The site on this VOC domain-containing protein poses a problem of mixed chemistry. A helix bearing small alanines and an acidic side chain lies beside strands that present polar, aliphatic and aromatic groups. A binder has to cover the nonpolar parts without burying polar atoms that have no partner. All structures and outcomes described here are computed, from predicted complexes scored at their interface, and none is measured.

Target sequence: MTSELEHGNLTVTDPDATAAWLTQVFEWQVRWSGPALGGGYTVHVGNGSDYLALYRPAEPLRSGNDSYTQLGGLNHIGIRVDDLDATEARVRTAGFAPHSHADYEPGKRFYFHDADGVEFEVVAYDD

Starting binder, a 93-residue minibinder: SKEKDLEKIKEIAKEALEELREEKGDKVTANDLFVAALNKGAEEGESLMFFSLLRKVFDKIEAELGDPHKKFSIEKLREAAERAVDEAIKEAQ

Backbone model:
Amino acid sequence: MTSELEHGNLTVTDPDATAAWLTQVFEWQVRWSGPALGGGYTVHVGNGSDYLALYRPAEPLRSGNDSYTQLGGLNHIGIRVDDLDATEARVRTAGFAPHSHADYEPGKRFYFHDADGVEFEVVAYDD
Amino acid sequence: SKEKDLEKIKEIAKEALEELREEKGDKVTANDLFVAALNKGAEEGESLMFFSLLRKVFDKIEAELGDPHKKFSIEKLREAAERAVDEAIKEAQ
């Protein structure tokens, strides 16, 4: 018996829009959408066994801020891809700006922020 | 334009319903259709305007049919989707 990271849950302004660009960039698929407990709306998007739950609460949203200095803050979501350059091109087509390119074990990577300020790290490992 | 995107939504919904019939049979949900349509639009590279309009169309379907997780016949969903798109086009004019 093993444990795996099964999903992450994050608040976004528009779960449909976020799911759409995640599908376009990472070739993921939406798996489900519907009402969330306590009101609001959720979309589940992933590539198979694991996924992101994109959540829009019924309440007004507040701007997220300085996760790197906030207890419990989520700093970024890492996504492993097979073709870093192709993924980077799709990130740019989605309207985001790749940055902080680096090359150190176990591979090459870059970062970007989406429209809600969620930070993603895209990494490709050497085989 | 809005009208072009709404016509595309109409076509995507028709395609999605045929695929859903093959995958899930003659009774499916509005959520099944929404998920399929969202995935198809994303795979085809549609704009943010397309997805905003898709949500509006599905809000209209839910207003007509209720619970998006309740099963309806393919034909009932097709008819509701066509009415929702036609209404949205009228509002855009």

Each step edits the parent sequence, meaning the best design so far, and is compared with it.

The first step makes the binder edits D5L, in helix 1, and L38F, in helix 2. The starting design cannot be placed on the target with confidence, so neither old residue has contacts to describe. The variant is superior by the score and becomes the parent sequence. F38 now rests against target D16, A19, A20 and V30, while L5 makes no consistent contact. Alanines leave room for a broad, flat ring, so F38 is the likelier source of the gain, although the edits are not tested apart.

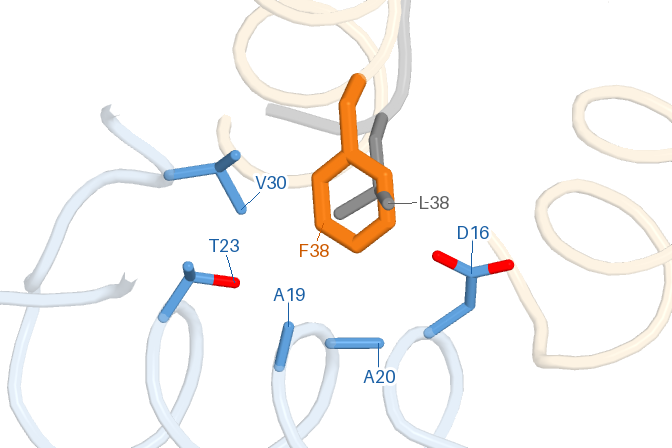
L38F beside target D16, A19, A20, T23 and V30, with the old side chain in gray, the new one in orange and the target's residues in blue. Here and below, any dashes link polar atoms that lie close in one sampled model; some don't hold up in repeat predictions, and the text doesn't count them.

Step 2 combines N31V, F38Q and H69L. In the parent sequence, binder N31 in helix 2 and H69 in a loop both hydrogen-bond to the backbone of target S33. H69 also lies against target W32, and F38 covers the alanine patch. The result is far inferior by the score and is discarded, with no reliable placement on the target. Two hydrogen-bonding side chains turn nonpolar while an aromatic one turns polar, and any of these changes could be responsible.

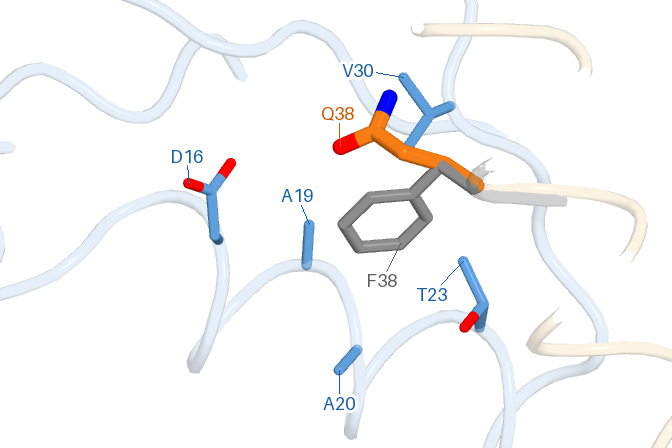
F38Q laid onto the earlier design's pose, near target D16, A19, A20, T23 and V30.

Step 3 brings in N39L, F51L and R55F. Binder N39, in helix 2, touches target Q29 and V30 and hydrogen-bonds to the V30 backbone. In helix 3, F51 meets target A20, while R55 contacts target D16 and Y41, forming a salt bridge with D16 and a hydrogen bond to S33. These edits are predicted to destabilize the complex severely and are dropped. The binding mode becomes uncertain, plausibly because leucine and phenylalanine cannot replace the polar bonds of N39 and R55.

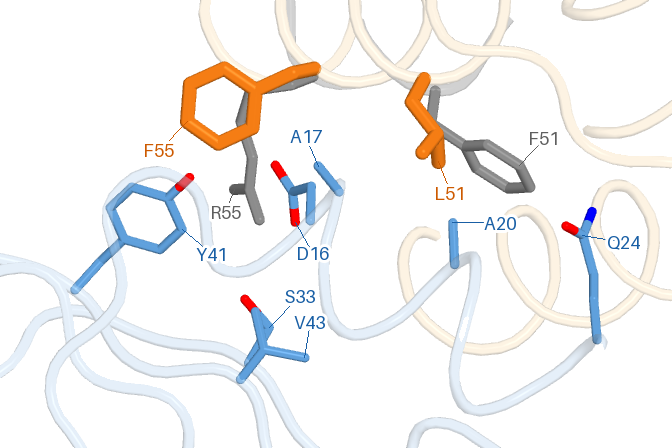
R55F and F51L laid onto the earlier design's pose, with target D16, A17, A20, S33 and Y41 among the residues drawn.

In step 4 the edits are N39D, E46A and L48F. Binder N39 holds the backbone of target V30, the loop residue E46 bonds through its own backbone to target Q24, and L48 in helix 3 touches target A17. Predicted binding is much weaker, so the parent sequence stays. The model finds no convincing arrangement. Aspartate lacks asparagine's amide donor, which may cost the bond to V30, but the larger residue at 48 could also interfere.

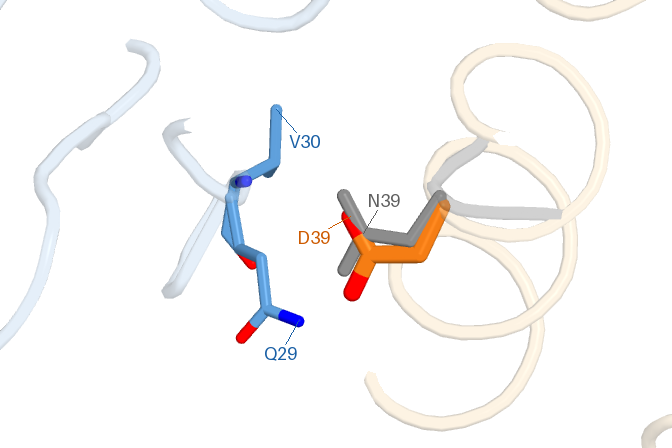
N39D laid onto the earlier design's pose, next to target Q29 and V30.

Step 5 tests F38H alone, replacing the binder ring that lies on target D16, A19, A20 and V30. By the score this variant is far inferior, and it is set aside. It has no dependable pose. Histidine is also flat and aromatic, but it is smaller and more polar, which suggests that this patch needs a hydrophobic face as well as a ring shape.

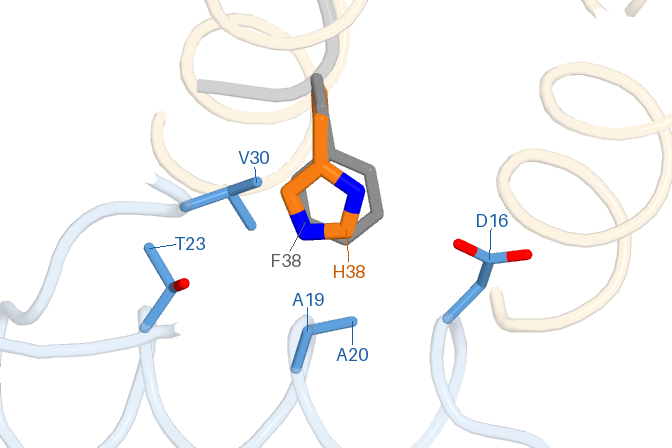
F38H with target D16, A19, A20, T23 and V30.

Step 6 is the single edit H69N, at the binder loop residue that lies against target W32 and bonds to the S33 backbone. The score is essentially unchanged, and H69 is retained. N69 only grazes W32 and no longer makes the hydrogen bond. The histidine's contacts therefore seem dispensable, at least when a small polar residue takes its place.

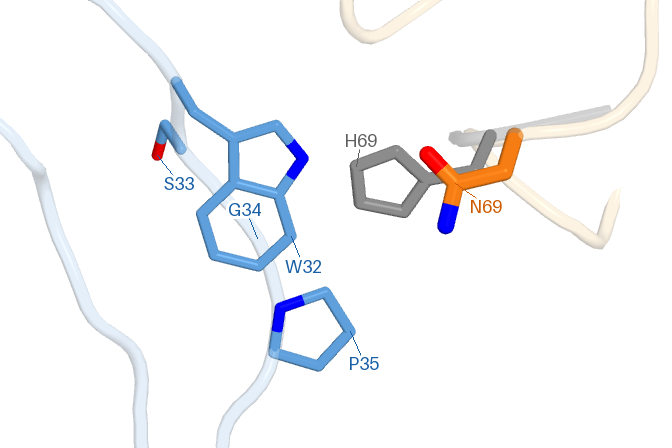
H69N alongside target W32, S33, G34 and P35.

Step 7 joins F38W, L48F and R55S. The old binder residues cover the alanine patch (F38), touch target A17 (L48) and pair with target D16 (R55). The variant is predicted to bind more weakly and is not kept. Its position on the target is unresolved. Tryptophan may be too large for the patch, and serine is too short and uncharged to keep the salt bridge, but their effects cannot be separated from each other or from L48F.

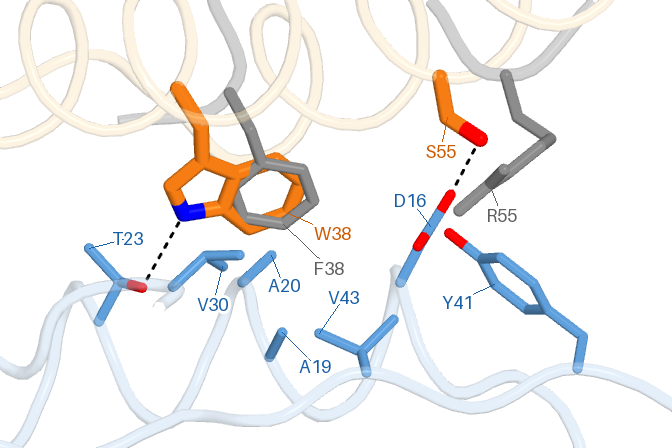
F38W and R55S, with target D16, A19, A20, V30 and Y41 among the surrounding residues.

Step 8 makes only R55E, at the binder arginine that bridges to target D16 and reaches Y41 and S33. A large destabilization is predicted, and the arginine stays. No trustworthy pose emerges. The edit puts a negative charge where a positive one faced an aspartate, so a lost salt bridge and added repulsion are the probable causes.

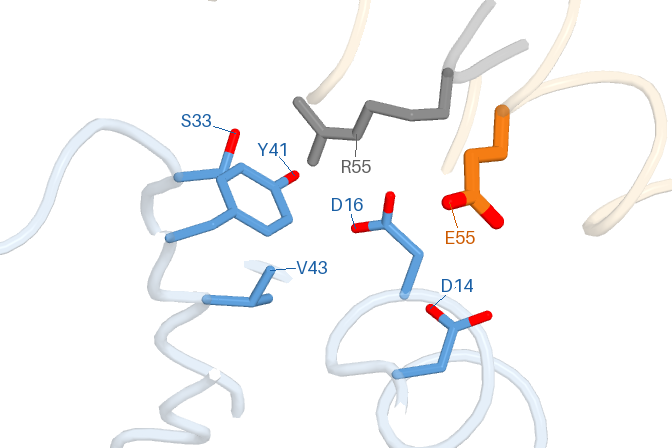
R55E near target D14, D16, S33, Y41 and V43.

Step 9 applies N31D, E46M and L48I. Beforehand, binder N31 bonds to the backbone of target S33, the E46 backbone bonds to target Q24, and L48 rests on target A17. This design is predicted to bind much more tightly and takes over as the parent sequence. D31 keeps the backbone bond, adds a hydrogen bond to the S33 side chain and fits closely against that residue. M46 preserves the bond to Q24, as is possible for a backbone interaction, and I48 just brushes A17 and A20. Binder R55 shifts its hydrogen bond from S33 to Y41. A carboxylate is well suited to accepting bonds from both a backbone amide and a serine hydroxyl, so D31 is an attractive explanation, though no variant isolates it.

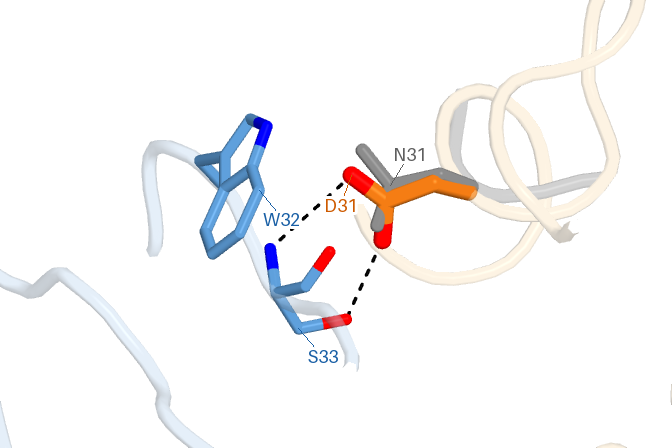
N31D beside target W32 and S33.

Step 10 tries H69F, again at the binder residue next to target W32 and the S33 backbone. The variant proves far inferior by the score and is rejected. It cannot be positioned with any certainty. Since asparagine is tolerated here without the hydrogen bond, losing that bond is an insufficient explanation. More likely, a bulky nonpolar ring fits poorly beside the polar edge of the strand.

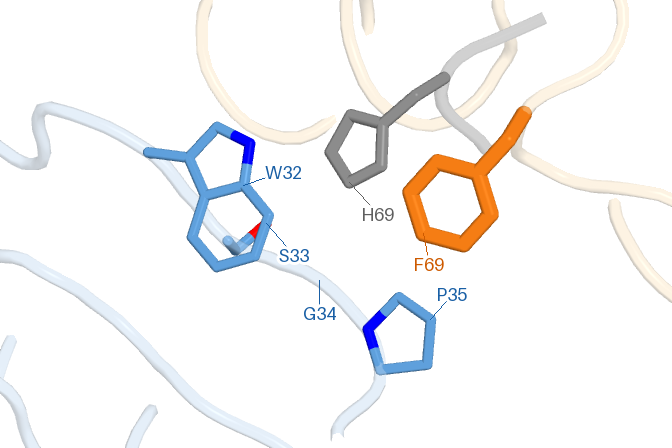
H69F with target W32, S33, G34 and P35.

Step 11 groups F38Y, N39S and F51L. Binder F38 and F51 both contact target A20, with F38 extending to D16, A19 and V30, and N39 bonds to the V30 backbone. The complex is predicted to be much less stable, so the edits are abandoned. No clear binding mode remains. Tyrosine may bury an unpaired hydroxyl, serine may fall short of the strand, and leucine offers less surface than the ring it replaces.

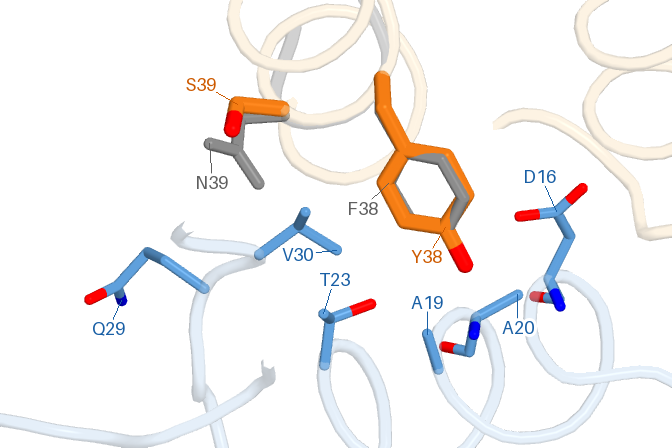
F38Y and N39S laid onto the earlier design's pose, near target D16, A19, A20, T23, Q29 and V30.

Step 12 consists of D31Y, F34Y and P68I. Binder D31 hydrogen-bonds to target S33, F34 in helix 2 leans on the same serine, and the loop residue P68 sits against target P35. The variant is expected to bind far more weakly and goes no further. Its placement is unreliable. Tyrosine is unlikely to reproduce the short carboxylate's bonds, and removing proline may loosen the loop, but the loss cannot be assigned to one edit.

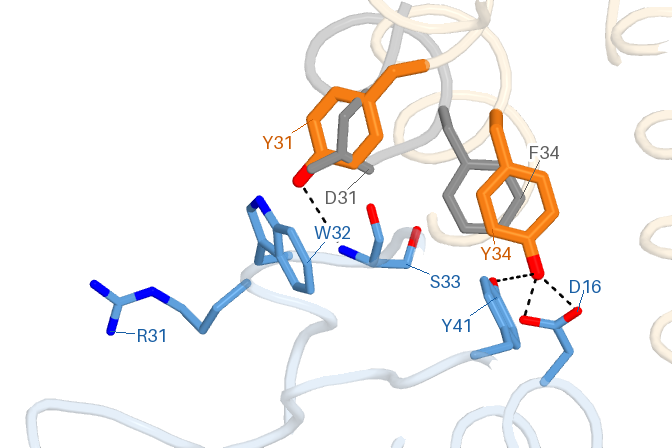
D31Y and F34Y among target D16, R31, W32, S33 and Y41.

Step 13 introduces V35L, A42G and R55K. In helix 2, binder V35 lies along target V30, R31 and W32, and A42 lightly touches target T23 and Q24. R55 contacts target D16 and hydrogen-bonds to Y41. The score marks the variant as far inferior, leaving the parent sequence in place. The model settles on no pose it can trust. Lysine keeps the charge but lacks arginine's flat, multi-donor head. Leucine could also crowd the strand, and glycine tends to weaken a helix.

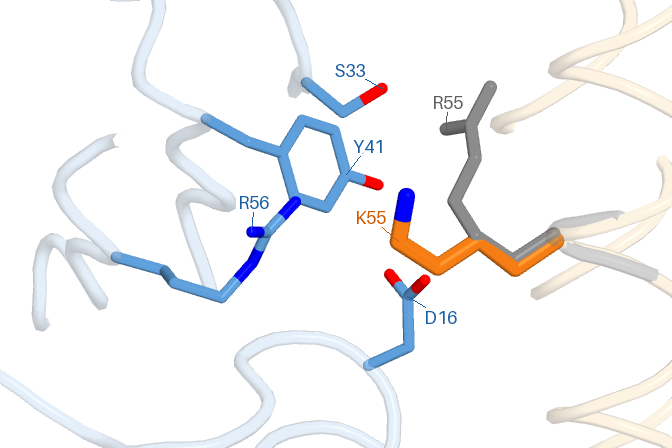
R55K laid onto the earlier design's pose, with target D16, S33, Y41 and R56.

Step 14 pairs D31E with F34Y, at two binder residues that sit against target S33, D31 also hydrogen-bonding to it. Much weaker binding is predicted, and neither edit is carried forward. Yet E31 keeps the aspartate's contacts, and Y34 stays on S33 while gaining a hydrogen bond to target D16. Elsewhere, binder R55 loses its packing against Y41, and P68 loses P35. The longer side chains may nudge the binder out of position, costing more than the new bond returns.

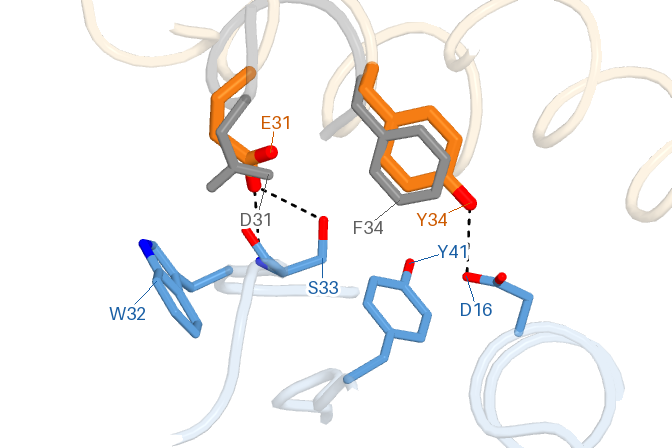
D31E and F34Y near target D16, W32, S33 and Y41.

Step 15 makes M49A in helix 3, where the binder methionine has no persistent contact with the target. Predicted binding is about the same, and the parent sequence keeps M49. The alanine makes no lasting contact either, consistent with a position outside the interface.

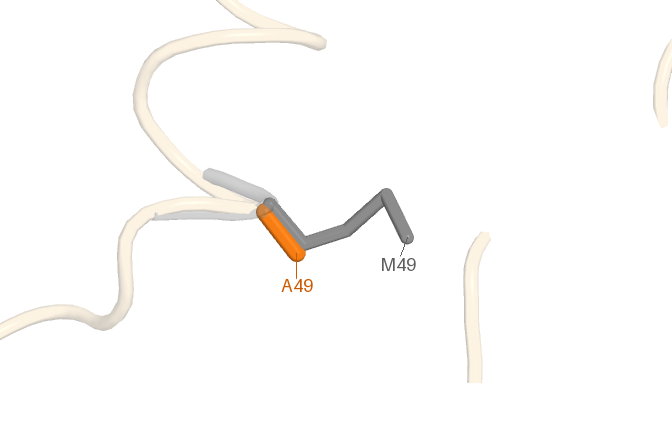
M49A, with no target residue close enough to be drawn.

Step 16 makes E62Y, also in helix 3, at a binder glutamate that does not regularly meet the target. The edit is predicted to stabilize the complex and is adopted. Y62 makes only a glancing contact with target S33, and binder R55 loses its hydrogen bond to Y41. These contacts do not readily explain the gain.

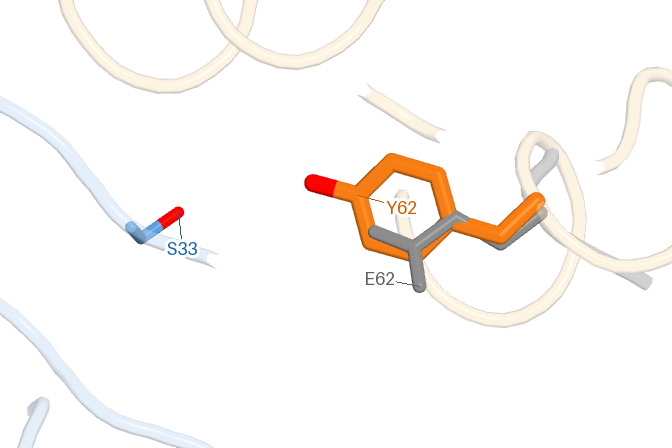
E62Y near target S33.

The design from step 16 is the best overall, carrying D5L, N31D, L38F, E46M, L48I and E62Y. It is far superior to the start by the score, and its interface is predicted with confidence.

Final binder: SKEKLLEKIKEIAKEALEELREEKGDKVTADDLFVAAFNKGAEEGMSIMFFSLLRKVFDKIYAELGDPHKKFSIEKLREAAERAVDEAIKEAQ

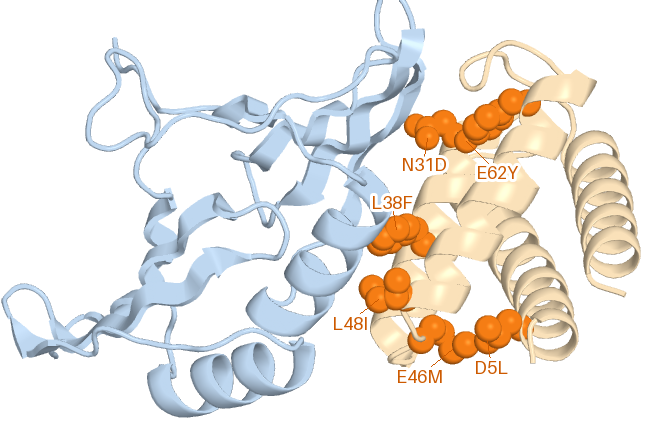
The whole final complex, with the target in pale blue, the binder in pale orange and the side chains that differ from the start as orange spheres.

For this target, the predictions favor a hydrophobic center with closely fitted polar contacts around it. Binder position 38 favors phenylalanine over target A19, A20 and V30, with F51 also on A20. Position 55 favors arginine facing target D16 and Y41. Single edits support both preferences, arguing against a polar ring at 38 and an acid at 55.

Along the strand, the modelled interface uses a short carboxylate at binder 31 for target S33, and an asparagine at 39 for the V30 backbone. F34, V35 and P68 supply packing against target S33, V30 to W32, and P35 respectively. The evidence for these choices comes from combined edits and is less certain. Binder 69 accepts histidine or asparagine but not phenylalanine, and tyrosine is preferred to glutamate at 62 for unclear reasons. The predictions discourage adding bulk at 31 and 34 together, or trading the polar anchors for nonpolar side chains, and they show that an extra hydrogen bond need not improve a design.